# Side-chain swaps in a nanobody against Defence against restriction A C-terminal domain-containing protein

The target is Defence against restriction A C-terminal domain-containing protein, or one domain of it: MRYRYWFALRPPMPGAVPKRNLENVTSFGKRTYRYEVNREVWGYADYSEPLTDKEVAEYELVKGGEVHD

The starting nanobody, numbered sequentially along its chain: EVQLVESGGGLVQPGGSLTLSCAASGFTFSLYEMAWYRQAPGKKRELVAYIDTGGDTLYMKSVKGRFTISRDNAKNSVYLQMNSLRAEDTAVYYCAAWNRPTRTDYWGQGTLVTVSS

A model of the two together, with the target as the first chain:
Amino acid sequence: MRYRYWFALRPPMPGAVPKRNLENVTSFGKRTYRYEVNREVWGYADYSEPLTDKEVAEYELVKGGEVHD
Amino acid sequence: EVQLVESGGGLVQPGGSLTLSCAASGFTFSLYEMAWYRQAPGKKRELVAYIDTGGDTLYMKSVKGRFTISRDNAKNSVYLQMNSLRAEDTAVYYCAAWNRPTRTDYWGQGTLVTVSS
Repeated sequence: MRYRYWFALRPPMPGAVPKRNLENVTSFGKRTYRYEVNREVWGYADYSEPLTDKEVAEYELVKGGEVHD
Repeated sequence: EVQLVESGGGLVQPGGSLTLSCAASGFTFSLYEMAWYRQAPGKKRELVAYIDTGGDTLYMKSVKGRFTISRDNAKNSVYLQMNSLRAEDTAVYYCAAWNRPTRTDYWGQGTLVTVSS
């Protein structure tokens, strides 16, 4: 199980995400509409444990949902 | 003009090793965080490894223990040592640079790594 956070306010940048429990960072290369969050996003980062609300705000992420492989 | 130029890609057998290099110019290299991304055919471009300005590193699980990112600020270069290569490592590998204060990113054009018998 993964917890997905979207880059809606800025592009995905490796040094600008929490590193703890990070499983992947995916870049679309440009803003792309995603129905999962009903907005344009540059990509997402997946974590093995949920981020805190403080981490989400500090890193300008948009909380997504749980992702199953 | 800003340039990131990757090199060192090629054809290698499973279990083999390659060293990728990325030469940077046109910006103050020591102030940039550096990363390697990769993109396999038909797939999204995904982070592989990251190194900050202080030398701290981060690796994705799929490569941890097999790949090593390093940087040489005197040579304006970042490297990816890839060991124990597998077929799933086949991809175009991109060097990326990020300057957090200016929110500026730069990308190279990529170097192809093919892992095949």

Every structure and outcome below reflects a computed view of the interface, not a laboratory measurement.

## 1. L58Q and W98L

The first step swaps the binder's L58, which grazes target K19 and L22 from CDR2, and W98, which rests against target M13 from CDR3. The pair is predicted to be damaging, and the starting design remains the incumbent. The variant cannot be placed reliably on the target. A smaller side chain may cover M13 less well, but either swap could be responsible.

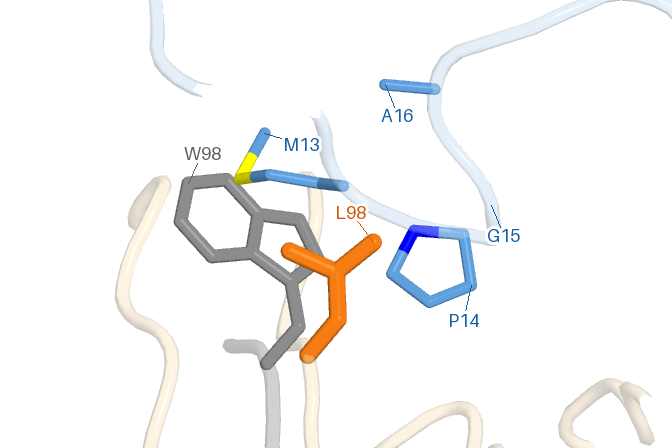
W98L beside target M13, P14, G15 and A16, with the old side chain gray, the new one orange and target residues blue. Only one of the repeated predictions is pictured each time, with dashes for its possible hydrogen bonds; some don't hold up in repeat predictions, and the text doesn't count them.

## 2. E33Q and L58P

E33 in CDR1 hydrogen-bonds to the backbone of target G15, while L58 lies at the edge of target K19 and L22. With both swapped, computed binding goes down sharply and no dependable pose emerges. Proline may distort the backbone around CDR2, and glutamine may not reproduce the glutamate's hydrogen bond.

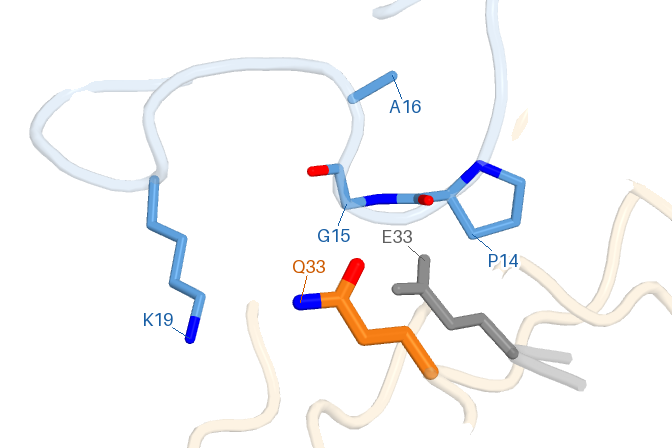
E33Q with target P14, G15, A16 and K19.

## 3. A35L and D52Y

The binder's small A35, in CDR1, sits against target P14, and D52, in CDR2, forms a salt bridge with target K19. Enlarging both is computed to be strongly unfavorable. The new contacts are uncertain, though crowding near P14 or K19 is a plausible cause.

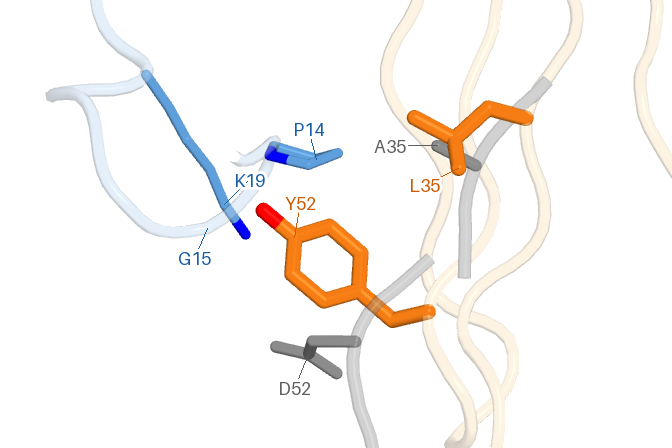
D52Y and A35L near target P14, G15 and K19.

## 4. A35F and W98F

Phenylalanine replaces both A35, which touches target P14, and W98, which touches target M13. The modelled interface deteriorates, leaving no well-defined arrangement of the chains. A ring may not fit where alanine's methyl group sat, although the swap at 98 could also contribute.

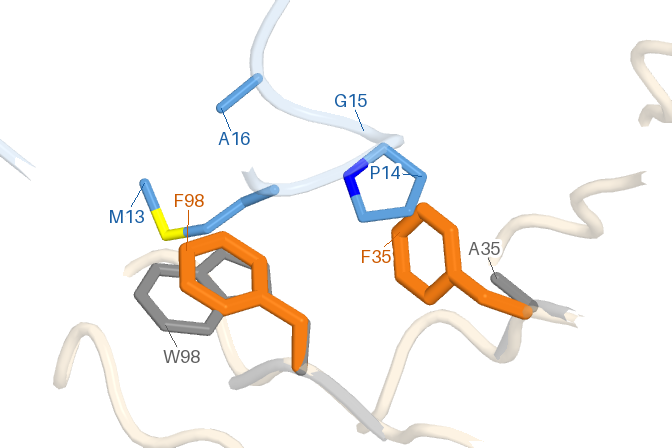
W98F and A35F laid onto the incumbent's pose, with target M13, P14, G15 and A16.

## 5. L58K and R103Q

L58 only brushes target K19 and L22. R103, in CDR3, forms a salt bridge with target E60 and lies against target R10 despite their shared charge. Swapping both is predicted to be severely damaging, and the pose becomes uncertain. Glutamine cannot keep the ion pair, and the new lysine may repel K19.

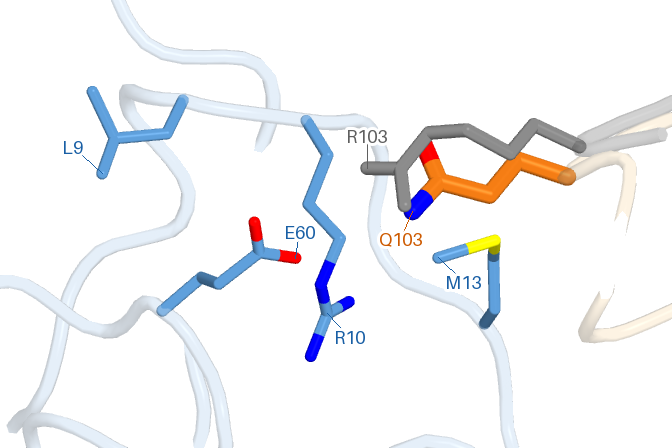
R103Q overlaid on the incumbent's pose, with target L9, R10, M13 and E60.

## 6. Y50A and R103L

This step removes the CDR2 ring of Y50, which covers target P14, G15 and K19, and the charge of R103, the partner of target E60. The swaps are predicted to be tolerated, with about the same result as the incumbent, which stays.

A50 retains only P14, and L103 just reaches target P11. Elsewhere, binder Y37 moves from target P14 to S27, binder L47 leaves P14, and binder W98 gains P11. This rearrangement may compensate for the lost contacts.

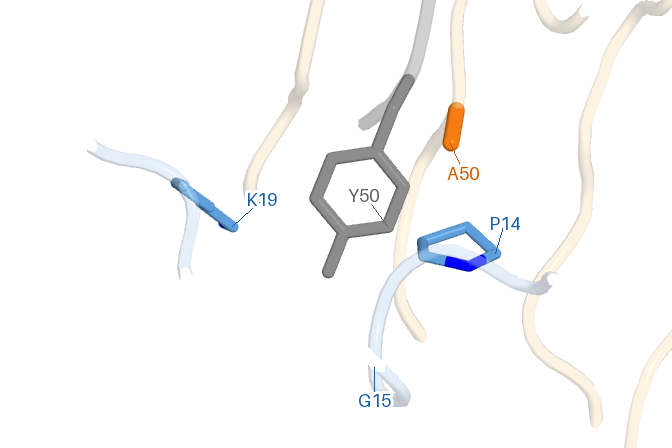
Y50A beside target P14, G15 and K19.

## 7. E33Q and L58D

E33, which bonds to the backbone of target G15, again becomes glutamine, while L58, at the margin of target K19 and L22, becomes aspartate. The modelled interface deteriorates badly, and no trustworthy pose remains. E33Q is shared with step 2, which makes it a suspect, but both steps also remove the hydrophobic leucine.

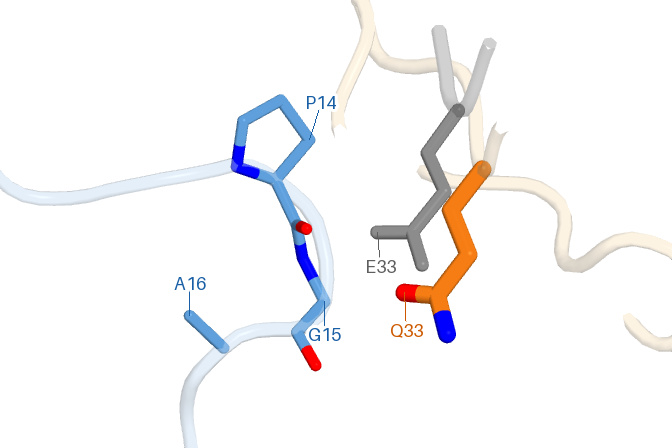
E33Q with target P14, G15 and A16.

## 8. D52N and G54D

In CDR2, D52 forms the salt bridge with target K19, whereas G54 has no consistent partner. When the negative charge moves from 52 to 54, computed binding goes up greatly, and this variant becomes the incumbent.

Neither N52 nor D54 holds a steady contact. Binder D105 now meets target P11 and binder W107 meets target S27, while binder A35 and Y50 lose target P14 and K19, respectively. The swaps may alter the loop and reseat the nanobody, but local contacts do not explain the gain. The K19 salt bridge appears dispensable here.

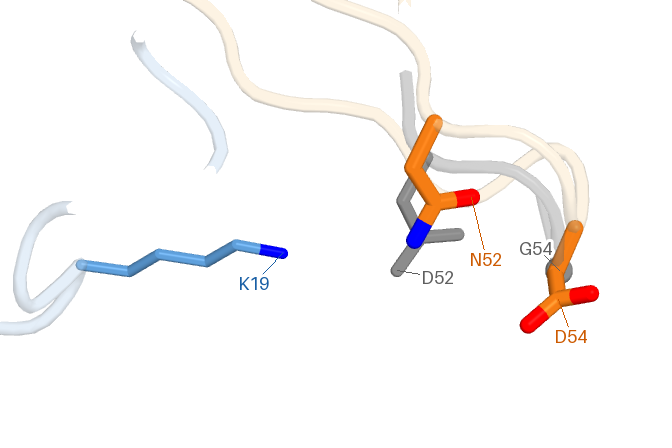
D52N and G54D with target K19.

## 9. R100P and R103L

Both swaps fall in CDR3, where R100 has no persistent target contact and R103 pairs with target E60. Together they are computed to be highly unfavorable, with no reliable placement of the binder. Proline may force an unsuitable loop shape. Losing the salt bridge may also matter more in this incumbent than it did in step 6.

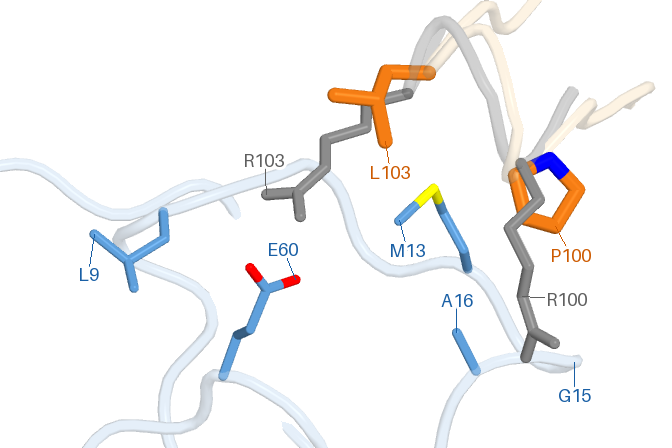
R103L and R100P laid onto the incumbent's pose, with target L9, M13, G15, A16 and E60.

## 10. L58F and T104E

L58 now only skims target L22, and T104 in CDR3 makes no lasting contact. This pair is predicted to be advantageous, and both swaps pass into the new incumbent.

F58 lies against target K19 and L22, binder Y50 regains K19, and binder M60 reaches target E23. E104 has no steady partner. The ring may add useful nonpolar packing, but an indirect effect of the glutamate is also possible.

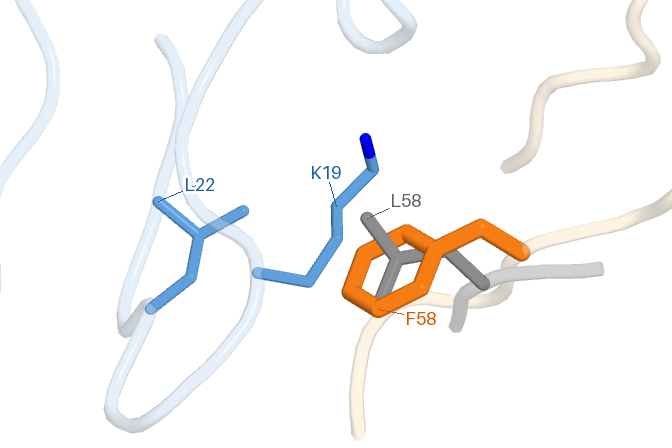
L58F beside target K19 and L22.

## 11. F58L and W98I

F58, lying against target K19 and L22, reverts to leucine, and W98, on target M13, becomes isoleucine. The modelled interface improves, making this the incumbent.

L58 keeps K19 and I98 keeps M13, while the contacts that binder Y50 and M60 gained in step 10 disappear. Isoleucine's branched shape may suit the methionine or the CDR3 backbone. Smaller size alone is a doubtful explanation given steps 1 and 4, and the reversion's contribution cannot be separated out.

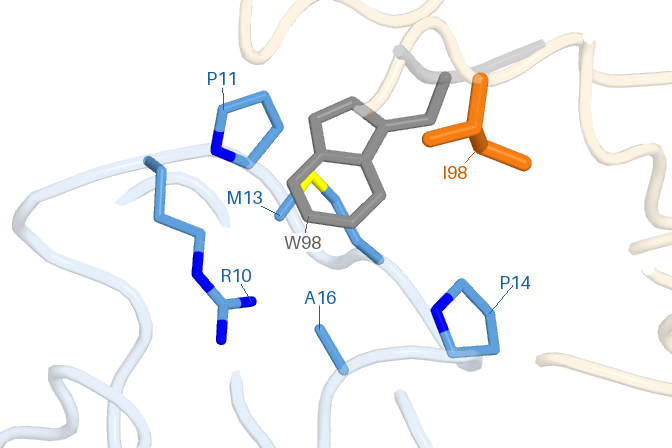
W98I among target R10, P11, M13, P14 and A16.

## 12. E33K and R100H

In the incumbent, E33 lightly touches target G15, and R100 rests on target M13. After these swaps, computed binding goes down steeply and the pose is unresolved. Reversing the charge at 33 may be costly near a target segment bearing R10 and K19, and histidine may replace arginine poorly.

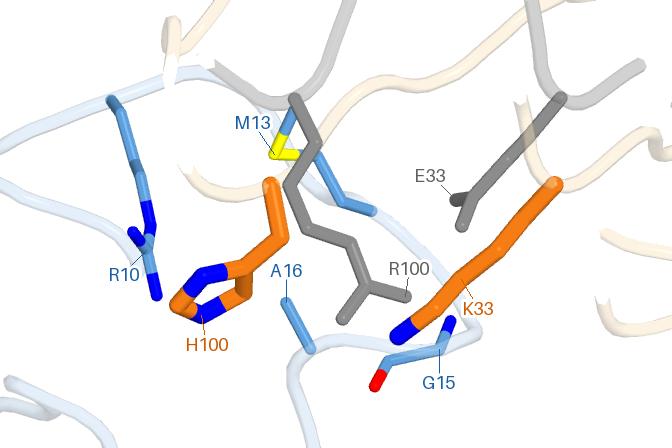
R100H and E33K with target R10, M13, G15 and A16.

## 13. Y50L and D105I

Aliphatic side chains replace Y50, which lies over target P14 and G15, and D105, which meets target P11 from CDR3. The combination is predicted to be very damaging. With no credible pose, the cause is open: leucine may miss the ring's flat fit against proline, or isoleucine may disturb the base of CDR3.

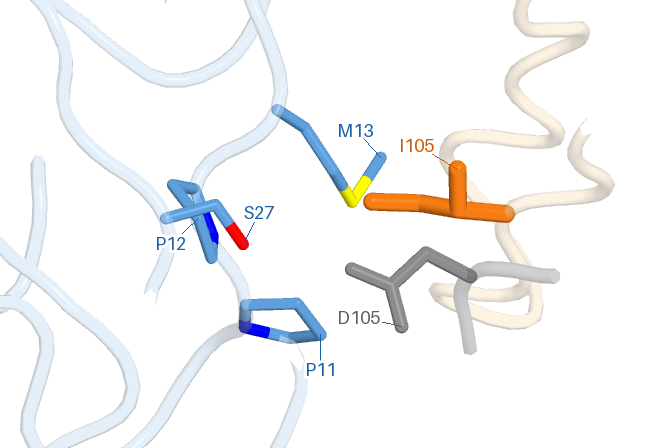
D105I near target P11, P12, M13 and S27.

## 14. Y50T and I98L

Here Y50, over target P14 and G15, shrinks to threonine, and I98, on target M13, becomes its isomer leucine. The result is computed to be unfavorable.

T50 retains only P14, and L98 still touches M13. Binder E33 gains M13 and a hydrogen bond to the G15 backbone, but binder R100 loses M13, and binder R103 loses target R10 and the salt bridge with target E60. The swaps may shift CDR3 enough to disengage its arginines.

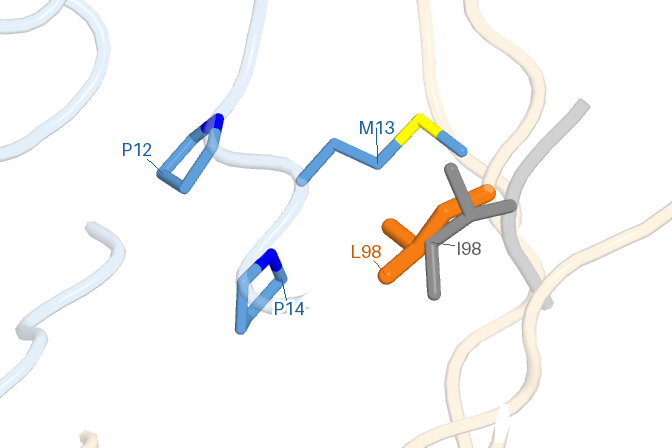
I98L beside target P12, M13 and P14.

## 15. R103L and D105Y

R103 lies along target R10 and pairs with target E60, while D105 touches target P11. With leucine and tyrosine in their places, the modelled interface deteriorates severely.

L103 contacts target R10 and M13, Y105 covers target P11 and P12 and hydrogen-bonds to the P12 backbone, and binder R100 reaches target A16. The added packing apparently cannot offset the loss of the salt bridge, the aspartate, or both.

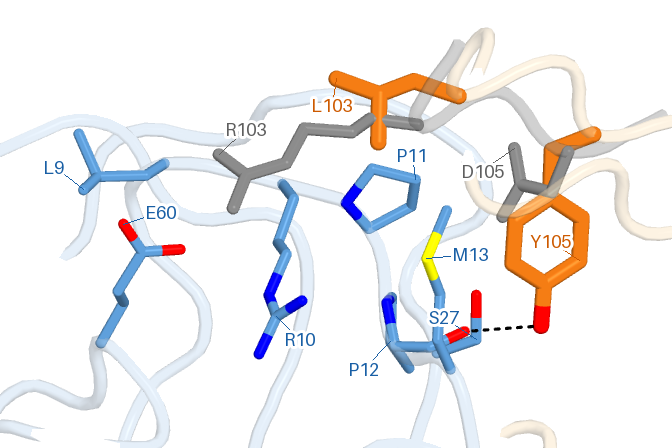
R103L and D105Y with target L9, R10, P11, P12, M13, S27 and E60.

## 16. I98F and R100H

I98 and R100 both rest on target M13, and both receive rings. Computed binding goes down, so the incumbent stands.

Each new residue keeps M13, with F98 adding target P14 and H100 adding target A16, but binder M60 loses target N24. The rings may tilt the binder slightly at the expense of this framework contact.

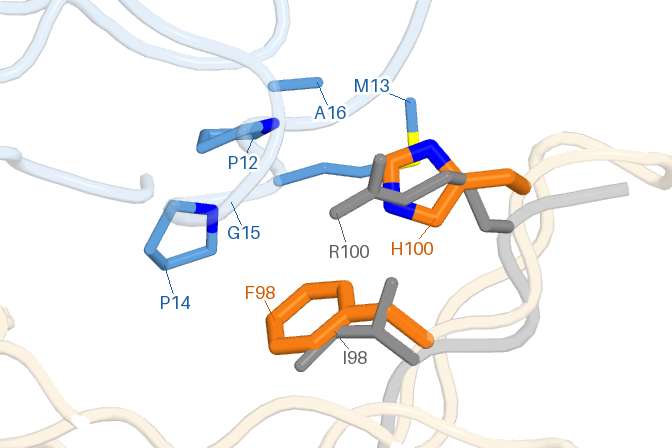
R100H and I98F beside target P12, M13, P14, G15 and A16.

## The final design and what the predictions favor

The best design overall is the incumbent from step 11, whose computed binding is far above that of the start. It carries D52N, G54D, W98I and T104E: EVQLVESGGGLVQPGGSLTLSCAASGFTFSLYEMAWYRQAPGKKRELVAYINTDGDTLYMKSVKGRFTISRDNAKNSVYLQMNSLRAEDTAVYYCAAINRPTREDYWGQGTLVTVSS

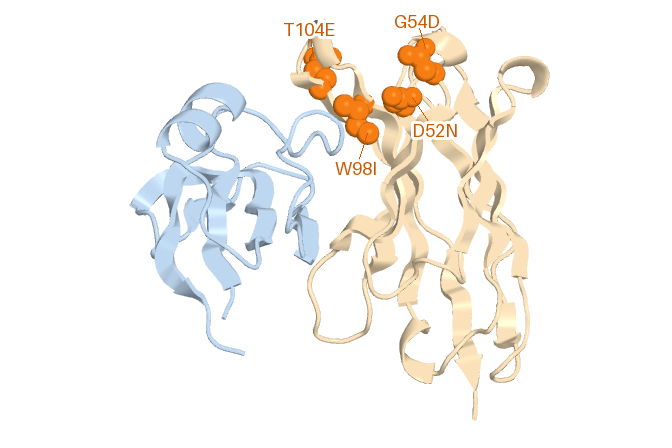
The whole final complex, with the target pale blue, the binder pale orange and side chains that differ from the start as orange spheres.

The binder's framework carries much of the modelled interface. Its R45 and L47 form backbone hydrogen bonds with target strand residues S27 and V25, and L47 also touches target P14. Binder Y37 and W107 meet S27, binder M60 covers target L22 and N24, and binder K44 lies against target T26, F28 and Y44. No step swaps these positions, so their side-chain preferences are untested.

Along the target's proline-rich loop, the predictions favor tyrosine at binder position 50 over P14 and G15, isoleucine at 98 and arginine at 100 against M13, and aspartate at 105 beside P11. They also favor leucine or phenylalanine at 58 near target K19, and arginine at 103 to pair with target E60, although Y50A with R103L is tolerated in the starting design. The binder's N52 and D54 together bring the largest gain without steady target contacts, and E104 likewise has none.

The predictions argue against bulk at binder position 35, glutamine or lysine at 33, polar residues at 58, proline at 58 or 100, histidine at 100, and large hydrophobic residues at 105. Each warning rests on paired swaps and is therefore tentative. Overall, they favor nonpolar packing around target M13 and P14 that leaves the E60 salt bridge and the framework contacts intact.